The target is the bacterial peptide methionine sulfoxide reductase MsrB: MEKVIKSEQEWQEQLSPLAYQVTRKAATERAFTGEFWDHHATGIYHCVCCGTALFASDAKFDSGCGWPSYFRALNPANVRERADYTHGMTRTEILCNICDAHLGHVFPDGPPPTGLRYCINSAAMTFTPI

The starting binder is a nanobody (VHH): QVQLQESGGGLVQAGGSLRLSCTTSGRTSSVAAVSWFRQAPGEEREFVGAINVNVGTTDYADSVKGRFTISRDNAKNTFYLQMNSLKTEDTAVYYCAALELRPGGSGRGIRYWGQGTQVTVSS

In silico complex, binder last:
Amino acid sequence: MEKVIKSEQEWQEQLSPLAYQVTRKAATERAFTGEFWDHHATGIYHCVCCGTALFASDAKFDSGCGWPSYFRALNPANVRERADYTHGMTRTEILCNICDAHLGHVFPDGPPPTGLRYCINSAAMTFTPI
Amino acid sequence: QVQLQESGGGLVQAGGSLRLSCTTSGRTSSVAAVSWFRQAPGEEREFVGAINVNVGTTDYADSVKGRFTISRDNAKNTFYLQMNSLKTEDTAVYYCAALELRPGGSGRGIRYWGQGTQVTVSS
Repeated sequence: MEKVIKSEQEWQEQLSPLAYQVTRKAATERAFTGEFWDHHATGIYHCVCCGTALFASDAKFDSGCGWPSYFRALNPANVRERADYTHGMTRTEILCNICDAHLGHVFPDGPPPTGLRYCINSAAMTFTPI
Repeated sequence: QVQLQESGGGLVQAGGSLRLSCTTSGRTSSVAAVSWFRQAPGEEREFVGAINVNVGTTDYADSVKGRFTISRDNAKNTFYLQMNSLKTEDTAVYYCAALELRPGGSGRGIRYWGQGTQVTVSS
């Protein structure tokens, strides 16, 4: 799969400071502070770094966790998983498979039909309303 | 700054095929994604599919997977929506949209929309 590759300086020039820290340095935005945790408009969520469509509003649900939550990715090939042992936890990190942006984590405690909860930083996404 | 024009709509019988075009012009070098949406009469607009401009990966709504394909021409200023096995439910105005991501922009990207092209699928 072809990837979008840029220098750290190029990413810093394109991205807001928070988006850079989240996507390139794996920071986590504070719960309940992001743009999308309580966002319900119809549309498509794109990687803020490379523009790849990641999630659609029809998969979004209210999890109560303080971050936007989705029960599936729009296209499974656009995200990838990586084991994450930080903060004394075992979690599954979710990255954009096109540009390696850190997005958030996936958990097996989500609703039907998938049983999955993709818990994603708002700062890692940009939204196209429809 | 980015202009989009759809074309290729028309009347087609169910089971048939049609190819829509989305021609982009203006400042296109920072366009990161092109998406297709559709709106049937009395309905809300819905997502059809998208392409990442830089790497060519494509994504589709469940309702059109396996029937619709997005592609780009060699000149890279025209995007196509190939619609096969059309159903009467596919009758809608089809829109393309672009997402621009550039240094010094809004930080959230800028969206541009075409004017739409009508597709009518008869039984």

Residues are numbered sequentially along each chain, without an antibody numbering scheme. All structures are predicted, and changes in binding are judged by a computed interface score, not by experiment.

At the starting site, the binder's framework residues Phe37, Arg45 and Phe47 cover a hydrophobic patch formed by target Ile44, Leu74 and Ile130. In CDR2, Asn52 hydrogen-bonds to target Thr52 and the Cys50 backbone, Val55 rests on target Glu2, Lys3 and Ile98, and Asp59 hydrogen-bonds to target Asn75 and Asn78. In CDR3, Leu99 lies against target His46 and Thr126, and Leu101 against target Cys50. Arg108 of the same loop pairs with target Glu35, while Arg111 hydrogen-bonds along the target strand from Thr126 to Thr128. Each design is made from, and compared with, the best one so far, called the parent.

The first design combines Ala32→Arg in CDR1 with Arg102→Leu in CDR3, and the modelled interface deteriorates sharply. In the parent, Ala32 grazes target Cys50 and Gly51, and Arg102 has no consistent partner. The variant cannot be placed reliably on the target. Arginine may be too bulky for the space at position 32, although the effects of the two substitutions cannot be separated.

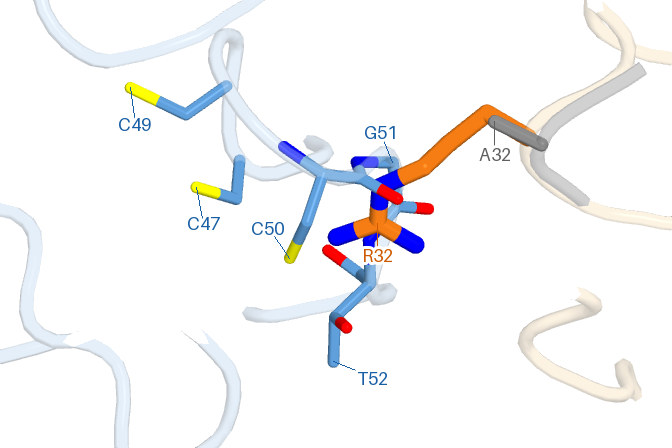
Ala32→Arg is overlaid on the parent's pose, with the old side chain in gray, the new one in orange, and target residues including Cys50 and Gly51 in blue. Here and below, any dashes link polar atoms that lie close in one sampled model; the description keeps to bonds found in a majority of the models.

Pairing Asn52→Tyr with Leu101→Trp is predicted to weaken binding greatly. Both original residues engage target Cys50, the asparagine through a hydrogen bond to its backbone and the leucine through nonpolar contact. No dependable binding mode emerges for the variant. Two large rings plausibly crowd this part of the target, though either alone could be responsible.

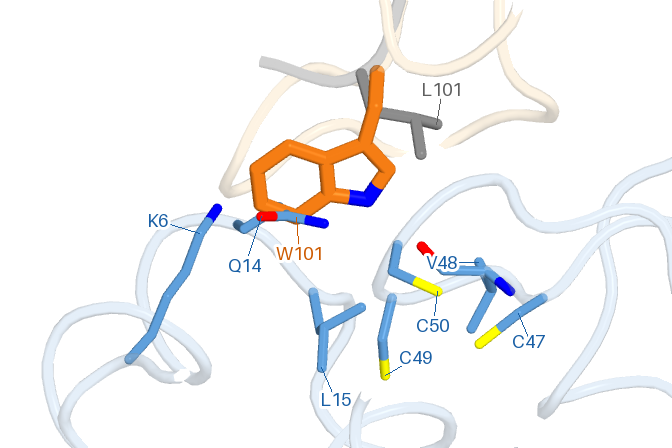
Leu101→Trp is overlaid on the parent's pose near target Gln14, Val48 and Cys50.

With Arg108→Lys in CDR3, the modelled interface improves. Lysine keeps both the salt bridge to target Glu35 and the hydrogen bond from its own backbone to target Thr126. It also packs against Thr126 and adds hydrogen bonds to the backbone of target Ser122 and Met125. Its compact ammonium group may fit among these acceptors better than a broad guanidinium group does. This design becomes the parent.

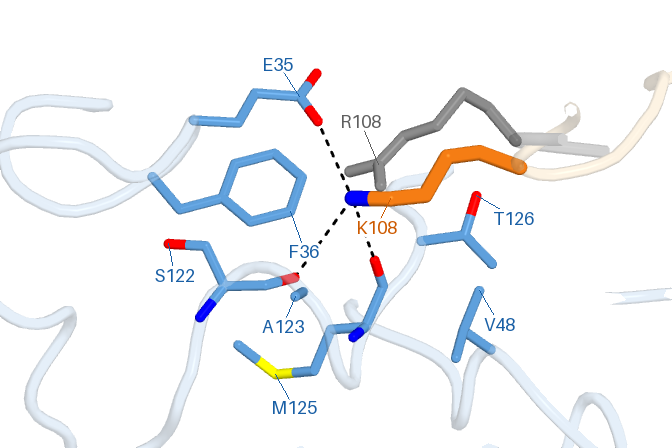
Arg108→Lys is shown with target Glu35, Ser122, Met125 and Thr126.

The design carrying Leu101→Arg is far inferior by the score. Where the parent sets leucine against target Cys50, the variant yields no trustworthy complex. A likely explanation is the cost of putting a long, charged side chain into a nonpolar contact.

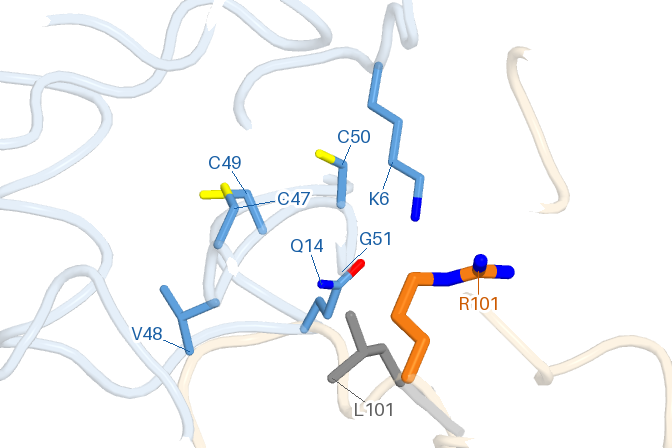
Leu101→Arg is superimposed on the parent's pose beside target Lys6, Gln14 and Cys50.

Arg102→Gly is predicted to strengthen binding substantially. This CDR3 position only brushes target Gln14 before and after the substitution, so direct contacts do not explain the gain. Glycine may permit a backbone conformation that suits the loop, or it may simply remove a bulky side chain that contributes little. Gly102 joins Lys108 in the parent.

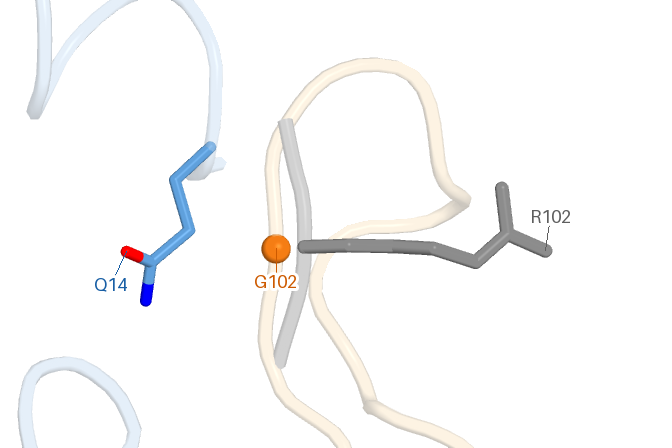
Arg102→Gly is shown beside target Gln14.

On introducing Leu101→Thr, the modelled interface deteriorates severely. The parent's contact with target Cys50 gives way to a complex too uncertain to interpret. Threonine is shorter, more polar and branched closer to the backbone than leucine. Taken with the arginine result, this suggests that the position needs both hydrophobicity and suitable reach.

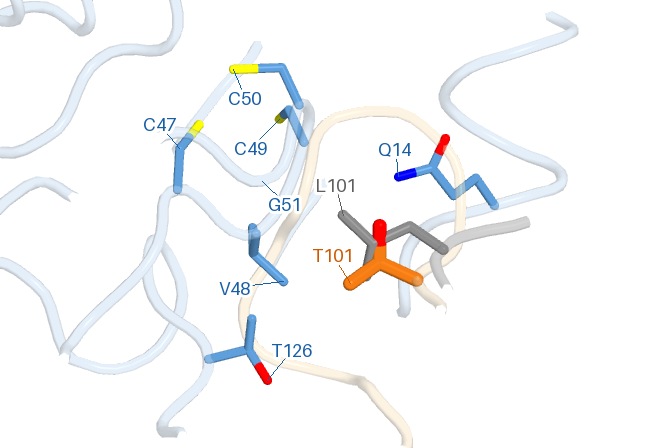
Leu101→Thr is overlaid on the parent's pose near target Val48, Cys50 and Thr126.

Gly102→Pro gives a design that is far inferior by the score. The position loses its faint contact with target Gln14, and other contacts shift. The backbone hydrogen bond to target Thr126 passes from binder Lys108 to Gly109, and binder Pro103 leaves target Glu13. Binder Val55 trades target Ile98 for Val4, while binder Trp113 reaches target Ile130. A rigid proline directly before Pro103 probably reshapes the loop, at a cost the new contacts do not repay.

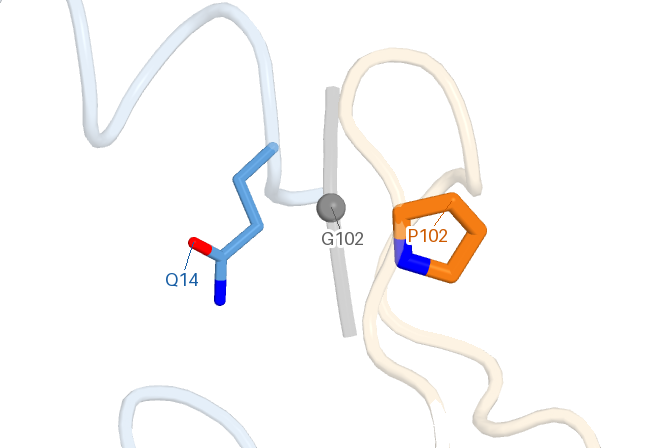
Gly102→Pro is shown with target Gln14.

At the same position, Gly102→Asn is predicted to weaken binding markedly. Glycine has only a marginal contact with target Gln14 to lose, and the variant has no reliable placement, so contacts offer no explanation. Asparagine tolerates some of the backbone angles open to glycine, but that is apparently not enough here.

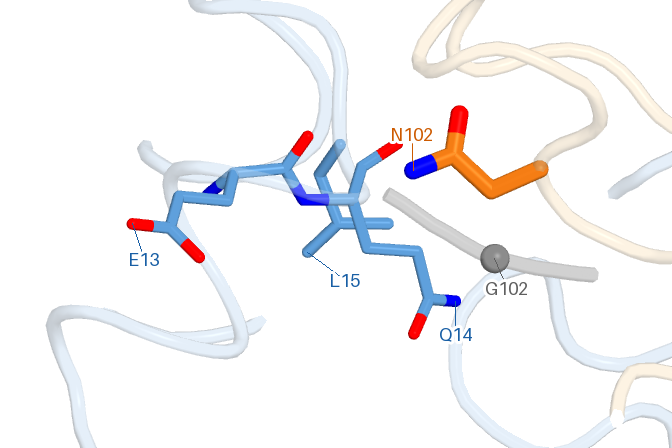
Gly102→Asn is superimposed on the parent's pose near target Glu13, Gln14 and Leu15.

When Ala33→Thr in CDR1 is combined with Asp59→Thr in CDR2, the modelled interface improves. Ala33 scarcely reaches target His46 and Gly51, whereas Thr33 hydrogen-bonds to the Gly51 backbone. Thr59 gives up the aspartate's bond to target Asn75, keeps one to Asn78 and gains packing against Leu74. Elsewhere, binder Thr57 replaces Val55 against target Ile98, and binder Pro103 leaves target Glu13. Threonine offers both a hydroxyl and a methyl group, which seems to suit this partly polar, partly hydrophobic surface. Neither substitution can be credited alone, and both are carried forward.

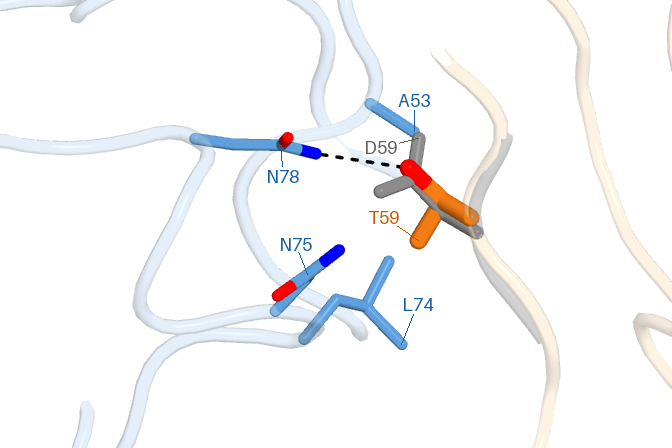
Asp59→Thr is shown with target Ala53, Leu74, Asn75 and Asn78.

The CDR2 substitution Ala50→Tyr is much inferior to the parent by the score. Alanine lies at the edge of contact with target Ala53, while tyrosine presses against target Thr52 and Ala53 and hydrogen-bonds to the Ala53 backbone. Binder Thr59 also gains a bond to target Asn75. However, binder Thr33 now merely touches target Gly51 without its hydrogen bond, and target Ile98 passes from binder Thr57 back to Val55. The ring may make its own contacts at the expense of its neighbours' fit.

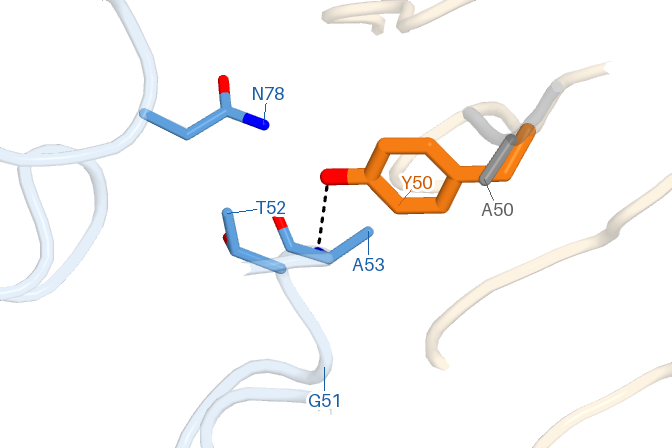
Ala50→Tyr is shown with target Gly51, Thr52, Ala53 and Asn78.

Together, Asn54→Phe and Val55→Leu in CDR2 are predicted to weaken binding greatly. Phe54 sits against target Val4, which asparagine only skims, and Leu55 adds target Ile98 to valine's contacts with Glu2, Lys3 and Val4. These added contacts do not account for the outcome, and it is unresolved which substitution is at fault.

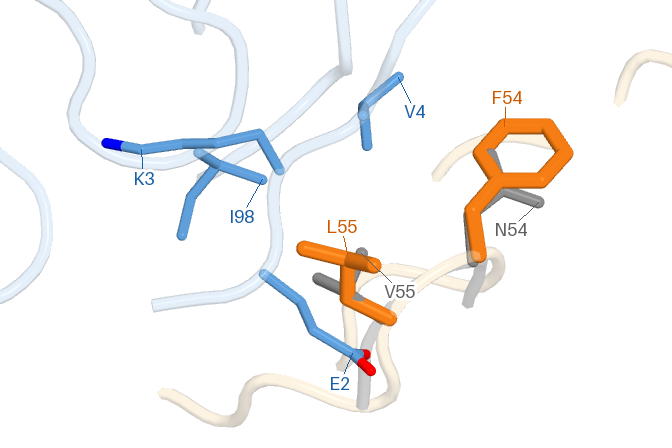
Asn54→Phe and Val55→Leu are shown with target Glu2, Lys3, Val4 and Ile98.

With Val55→Trp, the modelled interface deteriorates steeply. Valine lies along target Glu2, Lys3 and Val4, but the tryptophan variant finds no convincing orientation. The indole ring is probably too large to sit against this N-terminal segment.

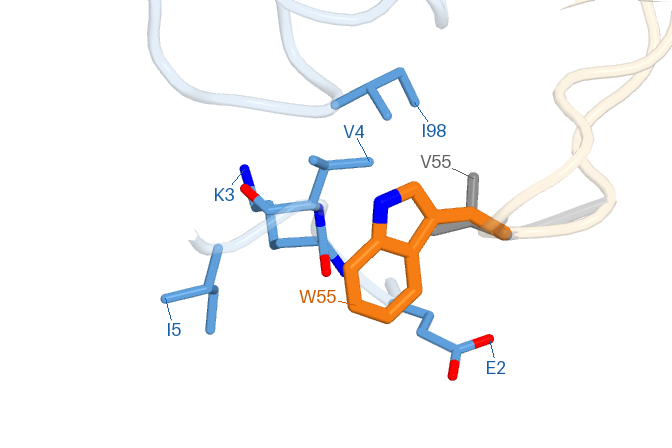
Val55→Trp is overlaid on the parent's pose near target Glu2, Lys3, Val4 and Ile98.

Val55→Pro leaves predicted binding essentially unchanged. Proline keeps the contact with target Glu2 and exchanges Lys3 and Val4 for Ile98, while binder Asn52 loses its bond to the target Cys50 backbone. A compact nonpolar residue of about valine's size appears sufficient here. The parent retains Val55.

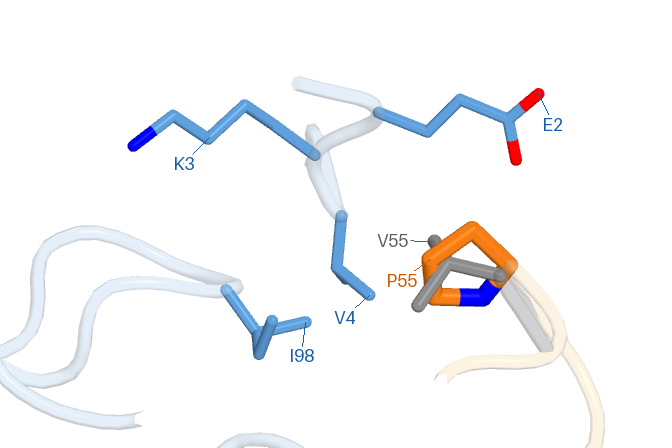
Val55→Pro is shown with target Glu2, Lys3, Val4 and Ile98.

A design with both Leu101→Met and Gly107→Asn in CDR3 is far inferior by the score. Met101 lies against target Val48 and Thr126 instead of Cys50. Gly107 makes only glancing contacts, whereas Asn107 hydrogen-bonds to target Ser16, touches Val48 and bonds through its backbone to Thr126. Among other shifts, binder Gly105 gains a backbone bond to target Gln14, and binder Asn52 loses its bond to the target Cys50 backbone. The loosened hold on Cys50 may outweigh the gains, although either substitution could drive the change.

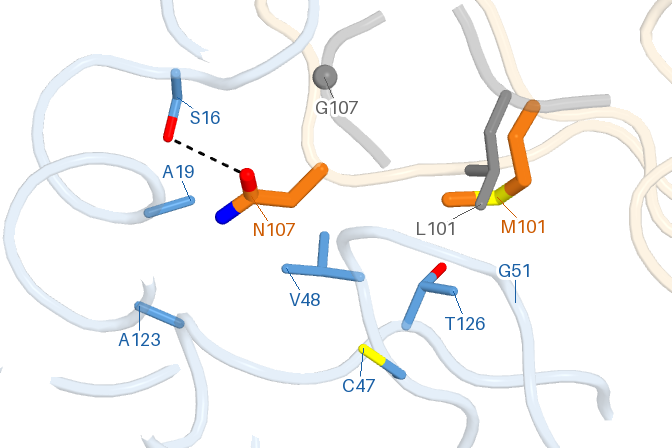
Leu101→Met and Gly107→Asn are shown with target Ser16, Val48 and Thr126.

Gly102→Gln is predicted to weaken binding by a wide margin. Like glycine, glutamine hardly engages target Gln14. New contacts appear elsewhere, including a backbone bond from binder Gly105 to that residue. However, binder Lys108 and Arg111 lose their hydrogen bonds to target Thr126, and Arg111 also loses its bond to the target Phe127 backbone. Since arginine, proline, asparagine and glutamine all trail glycine, a side chain here probably disturbs how CDR3 settles on the target.

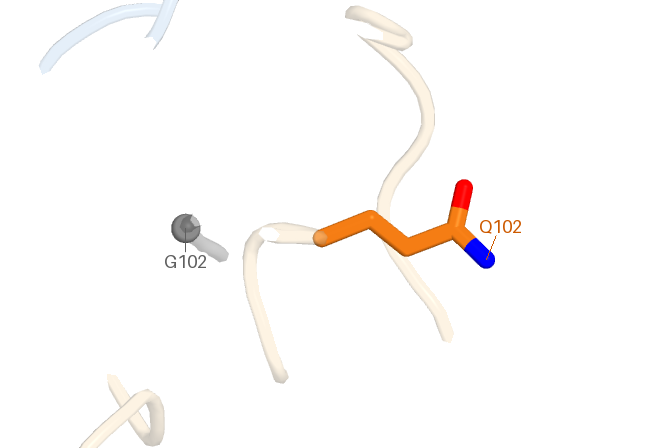
Gly102→Gln is shown with the parent laid onto the new pose and no target residue near enough to draw.

Under the paired substitutions Leu101→Lys and Arg111→Asp, the modelled interface deteriorates drastically. No credible complex is obtained. Lysine brings a charge to the contact with target Cys50, and aspartate lacks the reach and hydrogen-bond donors that arginine presents to target Thr126, Phe127 and Thr128. Either change could be harmful, and the parent is kept.

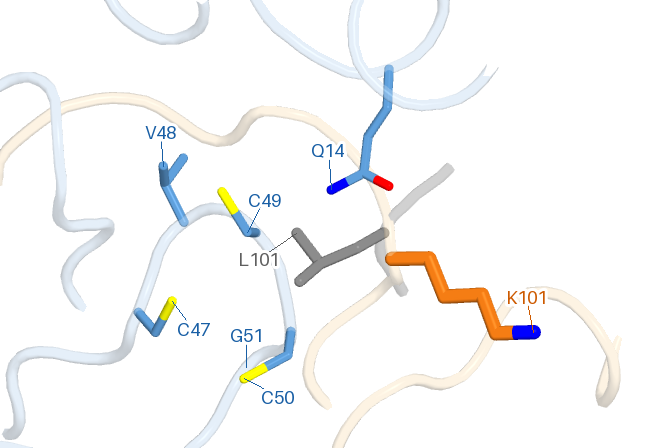
Leu101→Lys is superimposed on the parent's pose near target Gln14, Val48 and Cys50.

The best design overall carries Ala33→Thr, Asp59→Thr, Arg102→Gly and Arg108→Lys. It is far superior to the starting nanobody by the score, and its interface is predicted with confidence.

Its sequence is: QVQLQESGGGLVQAGGSLRLSCTTSGRTSSVATVSWFRQAPGEEREFVGAINVNVGTTTYADSVKGRFTISRDNAKNTFYLQMNSLKTEDTAVYYCAALELGPGGSGKGIRYWGQGTQVTVSS

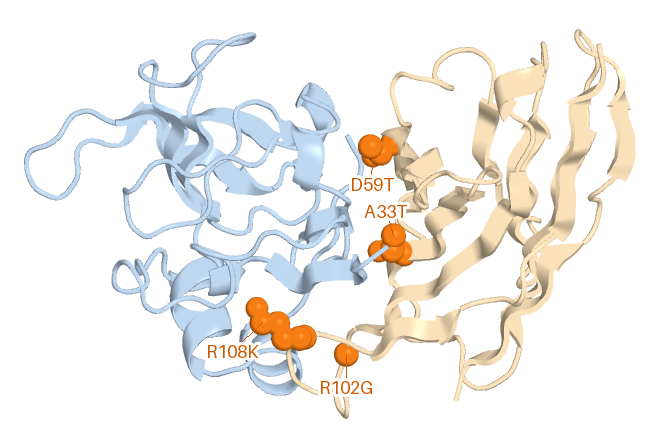
The whole final complex is shown with the target in pale blue, the binder in pale orange and the side chains that differ from the start as orange spheres.

Against MsrB, the predictions favor a binder that holds both the target loop around Cys50 and the target strand from Thr126 to Thr128. The loop is served by small hydrogen-bonding side chains, binder Thr33 and Asn52, together with the aliphatic Leu101, while Leu99 covers nearby target His46. The strand is served by the long hydrogen-bond donor Arg111, the ring of Trp113 and the backbone of Lys108, whose positive charge pairs with target Glu35. Lysine is preferred to arginine at binder position 108, although its added bonds to target Ser122 and Met125 are not evident in the final model. Glycine is strongly preferred at binder position 102, probably for the sake of loop shape.

Around this core, the favored binder keeps Phe37, Arg45 and Phe47 over the target's hydrophobic patch, threonines at 57 and 59 against target Ile98, Leu74 and Asn78, and a compact nonpolar residue at 55. The predictions disfavor charged or short polar residues at binder position 101, replacement of Gly102, and large aromatic rings at 50 or 55. They also caution against adding contacts at the cost of the existing hydrogen bonds to the target's Cys50 loop and Thr126 strand.